Mutating a nanobody against bacterial acetaldehyde dehydrogenase

The starting design is a nanobody that rests its CDR2 and CDR3 loops against a helix of the target and the strands and loops nearby.

Target sequence: MSKRKVAIIGSGNIGTDLMIKILRHGQHLEMAVMVGIDPQSDGLARARRMGVATTHEGVIGLMNMPEFADIDIVFDATSAGAHVKTMPLYAKRNRIFA

Starting nanobody: QVQLVETGGGLVQAGGSLRLSCAASGRSFRKYAMAWFRQAPGTEREFVALINTVGNELYADSVKGRFVISRDNDKNMAYLQMNSLKSEDTAIYYCGALPADSRVNSITAAVINYWGQGTQVTVSS

Modelled complex:
Amino acid sequence: MSKRKVAIIGSGNIGTDLMIKILRHGQHLEMAVMVGIDPQSDGLARARRMGVATTHEGVIGLMNMPEFADIDIVFDATSAGAHVKTMPLYAKRNRIFA
Amino acid sequence: QVQLVETGGGLVQAGGSLRLSCAASGRSFRKYAMAWFRQAPGTEREFVALINTVGNELYADSVKGRFVISRDNDKNMAYLQMNSLKSEDTAIYYCGALPADSRVNSITAAVINYWGQGTQVTVSS
């Protein structure tokens, strides 16, 4: 049984902590992409050091990455700092490249 | 600058289908991701679907599997095919455009640069 591929939107402390939990304890999940909007983000730099693909171009950048086609789950870690809500806006590409 | 005009709204029975069109005027249509939003009375405009410049699609959970977004870059058109319509789908549907290089973590109404005037979709039981 293959692990489900995950993108995390939000490279602040909440998103970084979730990524680390998936990398350490994700028996059924694997990281595909960490997504942010600041190229100088500490969270994106950490994701890169841990071998996770990143983008600083937000959701639009994620949609342009080859990894997007394989992502099953998207976590929204951009909510106010008290909690994370998962609001996956997700569809696999099902069209021939134009 | 982009100007957007939606067509195709109307009255349809539950379980039915409807196809919305969005005509864009102005230059550089290919530089914009195209989106559909909808607004029911007493609510905020909510995201429905987005198609980026290369044809990758993103859907709200409430419409996934029932609605299909598409675009025709030669005709400057975006479309929303709506199938298996429910009464909850009743709303004014708006076409929107945002630059393909937008750095946003969420596709909300606040990040849309250009809006159409909207087209009413009413789903009767």
């Amino acid at each position: 049984m293959s692990k489900r591929k995950v993108a995390i939107i939000g490279s602040g402390n909440i998103g970084t902590d979730l990524m680390i939990k998936i990398l350490r304890h994700g028996q059924h999940l694997e990281m595909a992409v960490m997504v942010g909007i600041d190229p100088q983000s500490d969270g994106l730099a950490r994701a890169r050091r841990m071998g996770v693909a990143t983008t600083h171009e937000g959701v639009i950048g994620l949609m342009n990455m080859p990894e997007f086609a394989d992502i099953d789950i998207v976590f929204d870690a951009t909510s106010a700092g008290a909690h994370v809500k998962t609001m996956p806006l997700y569809a696999k590409r099902n069209r021939i490249f134009a | 600058q982009v100007q957007l005009v939606e067509t195709g709204g109307g009255l349809v029975q539950a379980g039915g289908s409807l196809r919305l069109s969005c005509a864009a005027s102005g230059r550089s249509f290919r530089k914009y991701a195209m989106a559909w939003f909808r607004q029911a009375p007493g609510t905020e405009r909510e995201f429905v679907a987005l198609i980026n410049t290369v044809g990758n699609e993103l859907y709200a959970d409430s419409v996934k599997g029932r609605f299909v977004i598409s675009r025709d870059n030669d005709k400057n058109m975006a479309y929303l095919q709506m199938n298996s319509l429910k009464s909850e789908d009743t709303a004014i549907y708006y076409c929107g455009a945002l630059p393909a290089d937008s750095r946003v973590n969420s596709i909300t109404a606040a990040v849309i640069n250009y809006w159409g005037q909207g087209t009413q979709v009413t789903v009767s039981s």

Numbering runs sequentially along each chain. In CDR2, Leu50, Asn52, Asn56 and Leu58 surround target Met63, and Asn52 hydrogen-bonds to target Asn64. In CDR3, Val104 forms a backbone hydrogen bond with target Val59, which Ile107 also touches, while Arg103 and Asn105 reach the adjoining surface. All structures and binding effects here come from computation, not experiment.

1. Problem: Is Leu58Met in CDR2 predicted to mature affinity? Solution: No, computed affinity stays about flat. Methionine lies against target Met63 and Leu89 just as leucine does, suggesting that a flexible hydrophobic chain of similar size does the same job. Leucine stays.

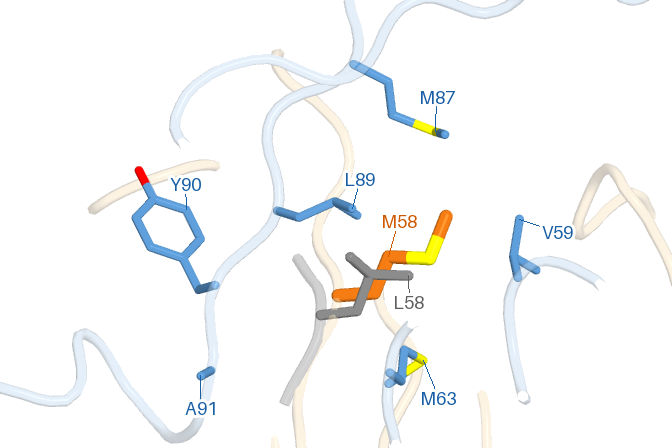
Leu58Met is shown near target Met63 and Leu89, with the old side chain gray, the new one orange and target residues blue. These views use one predicted model apiece and draw its polar contacts as dashes; some don't hold up in repeat predictions, and the text doesn't count them.

2. Problem: Does Asn56Tyr in CDR2 weaken or strengthen the modelled association? Solution: It weakens it. Asparagine hydrogen-bonds to the backbone of target Met63 and touches target Phe68. The mutant cannot be placed reliably, perhaps because a bulky ring cannot reproduce the short amide's bond.

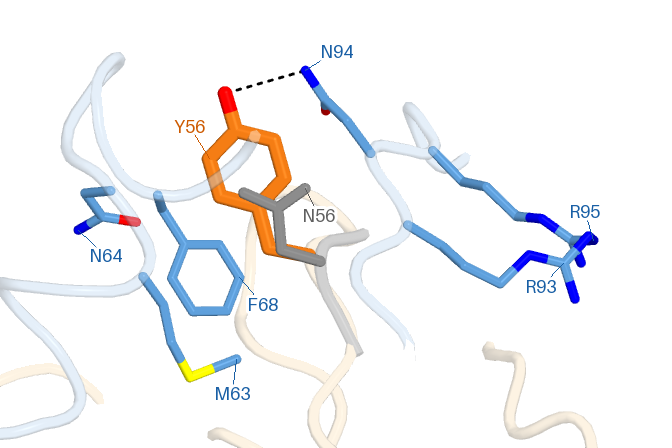
Asn56Tyr is shown with target Met63, Asn64 and Phe68.

3. Problem: Is Asn105Leu in CDR3 expected to make a weaker binder? Solution: No, the prediction is a stronger one. Asparagine touches target Ile9 and Thr78; leucine keeps both and adds target Gly36 and Ile37 as the pose shifts. This largely nonpolar patch probably suits a hydrocarbon better than an amide. The mutant becomes the best design so far.

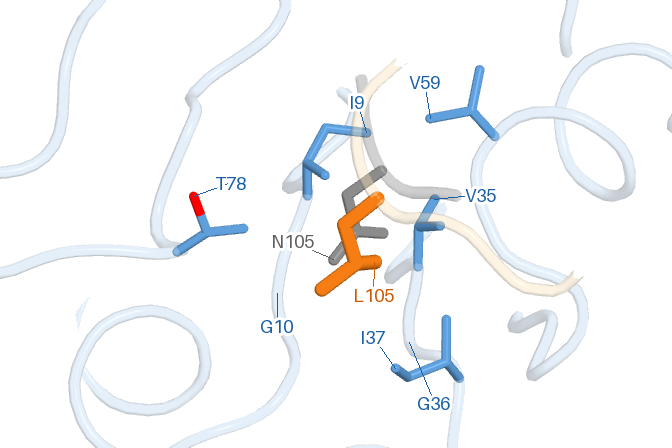
Asn105Leu is shown with target Ile9, Gly36, Ile37 and Thr78.

4. Problem: Would Leu58Arg count as affinity-maturing? Solution: No, it sharply erodes predicted affinity. In the shifted pose, Leu58 sits among target Met63, Ile96 and Phe97. The mutant has no dependable pose, plausibly because these oily neighbours cannot compensate a buried charge.

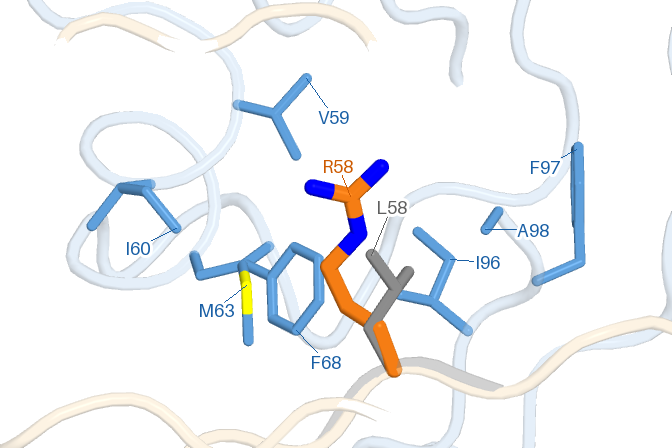
Leu58Arg is overlaid on the earlier pose, near target Met63, Ile96 and Phe97.

5. Problem: Do Glu57Leu and Tyr59Glu in CDR2, with Arg103Trp in CDR3, weaken or strengthen the predicted association? Solution: They weaken it greatly. Beforehand, binder Glu57 forms a salt bridge with target Arg95, Tyr59 grazes that same region, and Arg103 lies against target Ile37 and Glu57. Afterwards the placement is uncertain. Losing the salt bridge may matter, but the three effects cannot be separated.

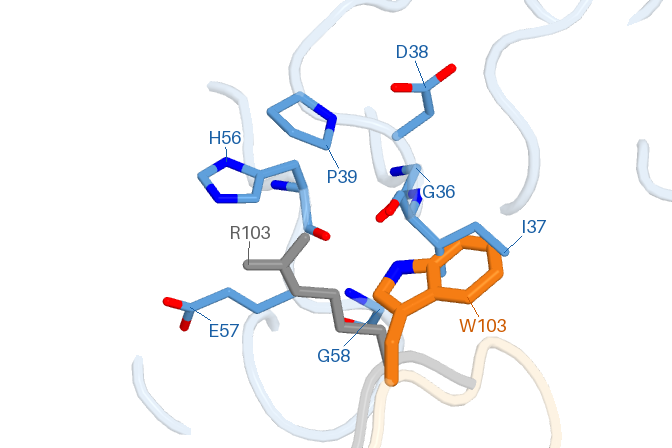
Arg103Trp is overlaid on the earlier pose, near target Ile37 and Glu57.

6. Problem: Does Ser106Leu in CDR3 make a weaker binder? Solution: Yes, it is predicted to be much weaker. Serine only brushes target Val59, yet the mutant finds no convincing pose. So light a contact does not explain the loss; the loop may need a small or polar residue here.

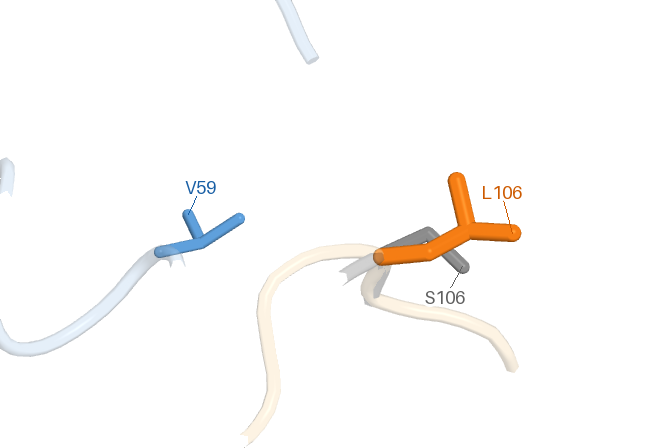
Ser106Leu is overlaid on the earlier pose, near target Val59.

7. Problem: Would Arg103Glu, Leu105Arg and Ile107Phe in CDR3 together mature affinity? Solution: No, computed affinity falls steeply. Arg103 adjoins target Glu57, Leu105 covers the patch around target Ile9, and Ile107 skims target Ile60. The new contacts are uncertain, but an acid facing an acid and a charge in a nonpolar patch are both plausible liabilities.

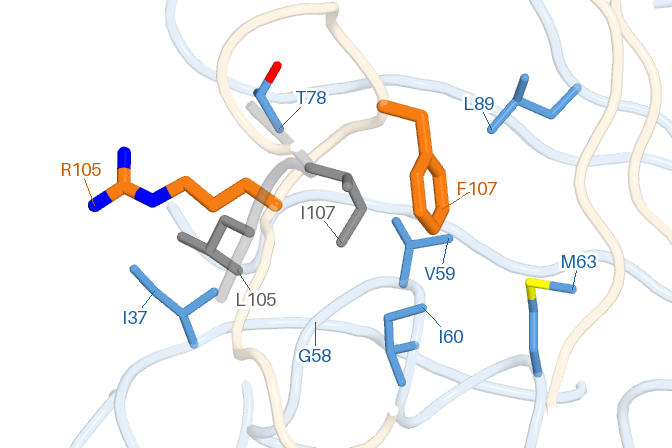
Leu105Arg and Ile107Phe are shown with target Ile37, Val59, Ile60 and Thr78.

8. Problem: Does Leu58Pro weaken or strengthen the computed association? Solution: It weakens it. Leucine's packing against target Met63, Ile96 and Phe97 gives way to an unresolved pose. Proline has less reach and constrains the backbone, either of which could unsettle CDR2.

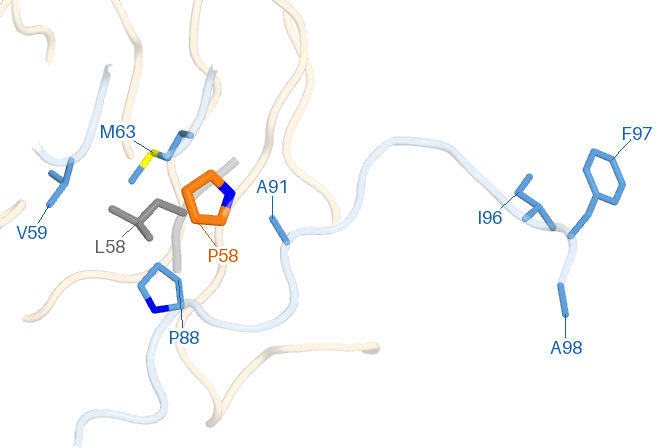
Leu58Pro is shown with target Met63, Ile96 and Phe97.

9. Problem: Do Tyr59Ser, Arg103Tyr and Val104Ser make a weaker binder? Solution: Yes, modelled binding is far weaker. The mutations remove a ring lightly touching target Arg95 to Phe97, a positive charge beside target Glu57, and a nonpolar side chain where the backbone pairs with target Val59. Serine could in principle keep that backbone bond, but without a trustworthy pose the cause remains open.

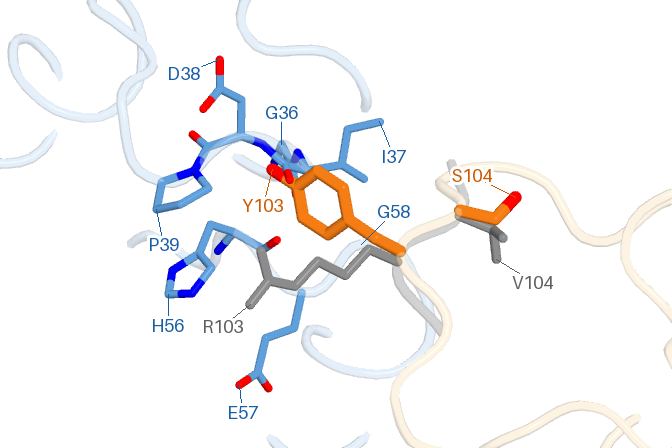
Arg103Tyr and Val104Ser are overlaid on the earlier pose, near target Ile37 and Glu57.

10. Problem: Would Leu58Phe, Arg103Gly and Val104Ala be an affinity-maturing combination? Solution: No, it badly erodes expected affinity. The original residues engage target Met63, Ile37 and Val59, respectively, while the mutant has no well-defined placement. The ring may crowd CDR2, or the smaller residues may loosen CDR3.

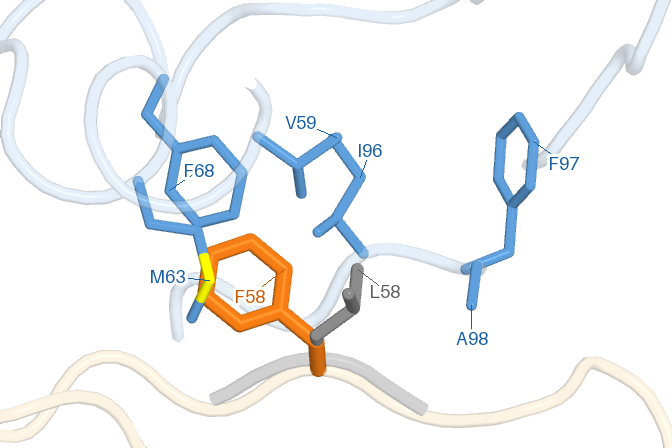
Leu58Phe is overlaid on the earlier pose, near target Met63, Phe68 and Phe97.

11. Problem: Do Ala33Leu in CDR1 and Ala100Ser and Arg103Lys in CDR3 weaken or strengthen the predicted association? Solution: They strengthen it greatly. Ala33 has no lasting contact, whereas leucine reaches target Ile60. Position 100 grazes that isoleucine before and after, and Lys103 keeps arginine's packing on target Ile37 but not on target Glu57. The pose shifts: Val104 gains target Ile60 as Leu50 loses it, Asn56 gains packing on target Phe68, and binder Lys64 nears the like-charged target Arg4. Better coverage of the helix may explain the gain, though no mutation can be credited alone. All three enter the best design so far.

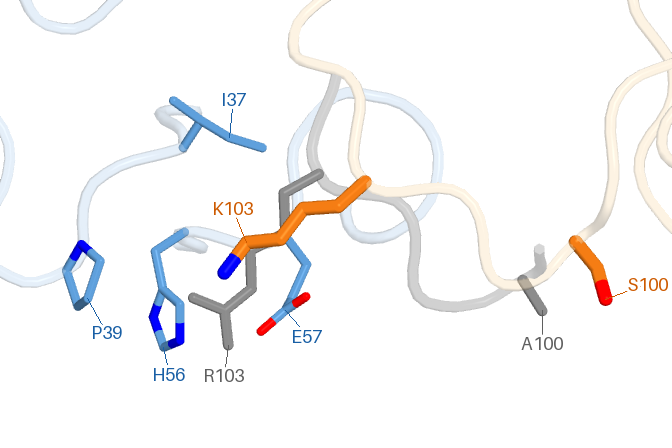
Arg103Lys and Ala100Ser are shown with target Ile37, Pro39, His56 and Glu57.

12. Problem: Does Leu58Tyr make a weaker binder? Solution: Yes, far weaker by prediction. Leucine now touches target Met63, Phe68, Val74 and Tyr90; tyrosine keeps the first two and trades the others for target Phe97. The pose moves, Leu50 and Asn52 lose target Met63, and Asn56 loses its hydrogen bond there. The larger ring seems to pry its neighbours off the helix.

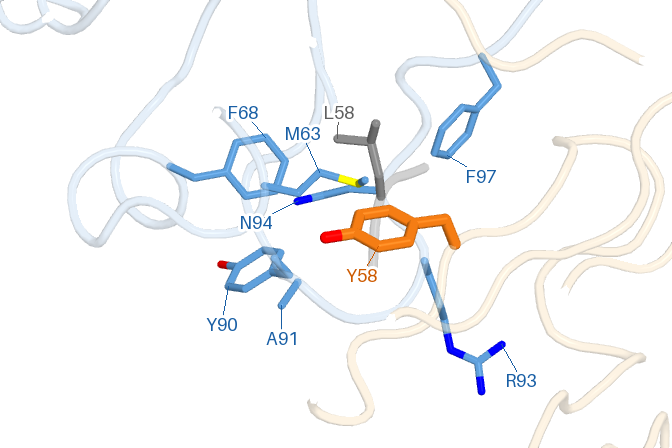
Leu58Tyr is shown with target Met63, Phe68, Tyr90 and Phe97.

13. Problem: Would Leu50Tyr in CDR2 mature affinity? Solution: No, modelled affinity drops sharply. Both side chains rest on target Met63, so the contacts leave this unexplained. A rigid ring with a hydroxyl may simply fit less well.

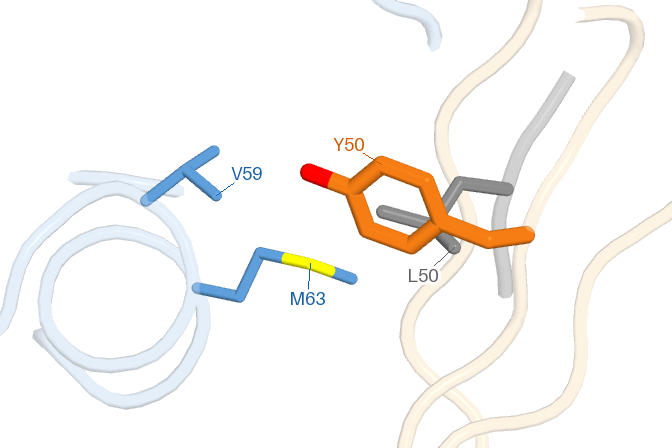
Leu50Tyr is shown with target Val59 and Met63.

14. Problem: Does Ala109Pro in CDR3 weaken or strengthen the modelled association? Solution: It strengthens it. Neither residue consistently touches the target, so the effect is presumably indirect: proline may stiffen the loop in a useful shape. The mutation joins the best design so far.

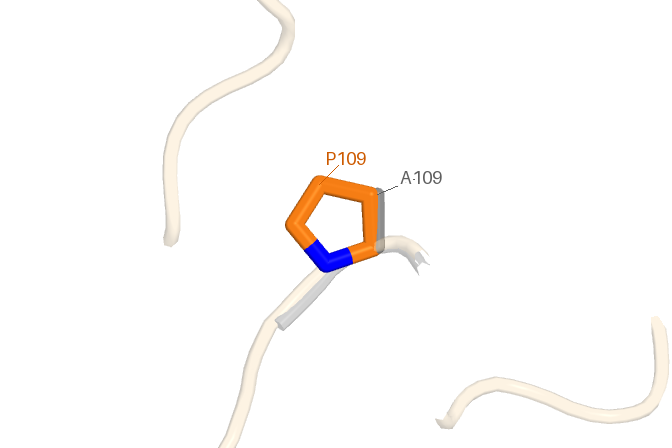
Ala109Pro is shown with no target residue close enough to draw.

15. Problem: Does Leu105Phe make a weaker binder? Solution: Yes, computed binding is much weaker. Both residues touch target Ile9, Gly10, Gly36, Ile37 and Thr78 and share a backbone hydrogen bond with target Val59. Unchanged partners cannot explain the loss, but together with the asparagine comparison it suggests that this patch selects for shape as well as hydrophobicity.

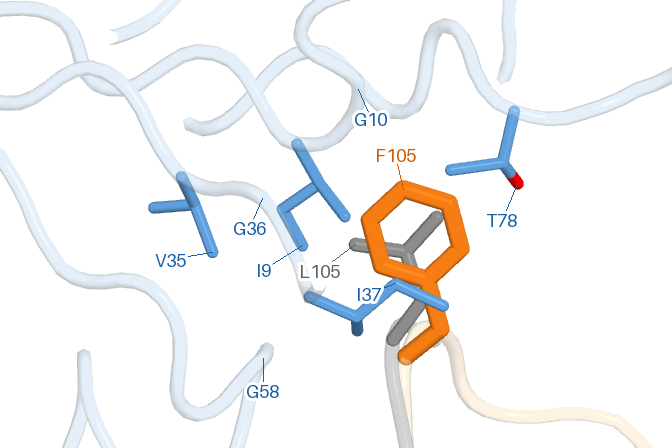
Leu105Phe is shown with target Ile9, Gly10, Gly36, Ile37 and Thr78.

16. Problem: Would Gly55Tyr in CDR2, with Leu98Ile and Val104Trp in CDR3, mature affinity? Solution: No, predicted affinity erodes severely. Tyr55 reaches target Phe97 where glycine has no steady partner, and binder Tyr59 gains target Tyr90, while Ile98 gives up a faint contact with target Ile60. Trp104 lies against target Val59 and Ile60 but lacks valine's backbone bond to the former. That loss may outweigh the added packing, although the mutations are not tested separately.

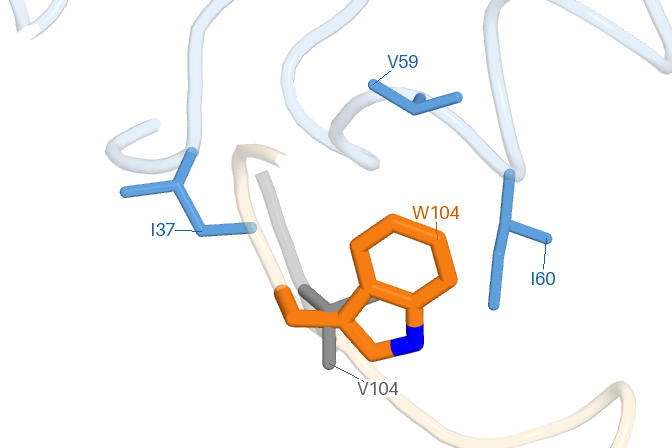
Val104Trp is shown with target Ile37, Val59 and Ile60.

The best design overall is mutant 14, which carries Ala33Leu, Ala100Ser, Arg103Lys, Asn105Leu and Ala109Pro. It is predicted to bind far better than the start, with a confidently modelled interface.

Final nanobody: QVQLVETGGGLVQAGGSLRLSCAASGRSFRKYLMAWFRQAPGTEREFVALINTVGNELYADSVKGRFVISRDNDKNMAYLQMNSLKSEDTAIYYCGALPSDSKVLSITPAVINYWGQGTQVTVSS

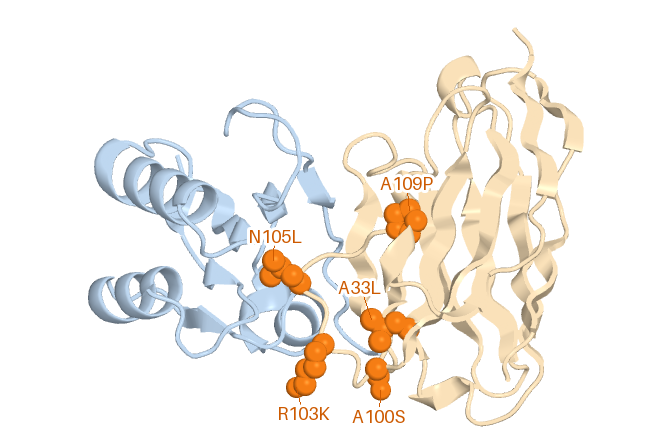
The whole final complex is shown with the target pale blue, the binder pale orange and side chains that differ from the start as orange spheres.

Against this target, the predictions favor medium-sized aliphatic side chains at the core: Leu105 in the patch around target Ile9 and Ile37, Leu33 and Val104 on target Ile60, and Leu50 and Leu58 on target Met63. Methionine also serves at position 58 in the starting design.

The favored design frames this core with polar contacts. Asn52 and Asn56 hydrogen-bond to the helix, and Lys103 forms a salt bridge with target Glu57. Backbone bonds join binder Val104 and Leu105 to target Val59, binder Tyr59 to target Ala91, and framework Asp61 to target Leu89. Away from the target, proline is favored at position 109.

The predictions disfavor tyrosine at binder positions 50, 56 and 58, arginine or proline at 58, phenylalanine at 105 and leucine at 106. Every combination that replaces Val104 or removes the positive charge at 103 also fares poorly, so both look worth keeping, though neither is tested alone.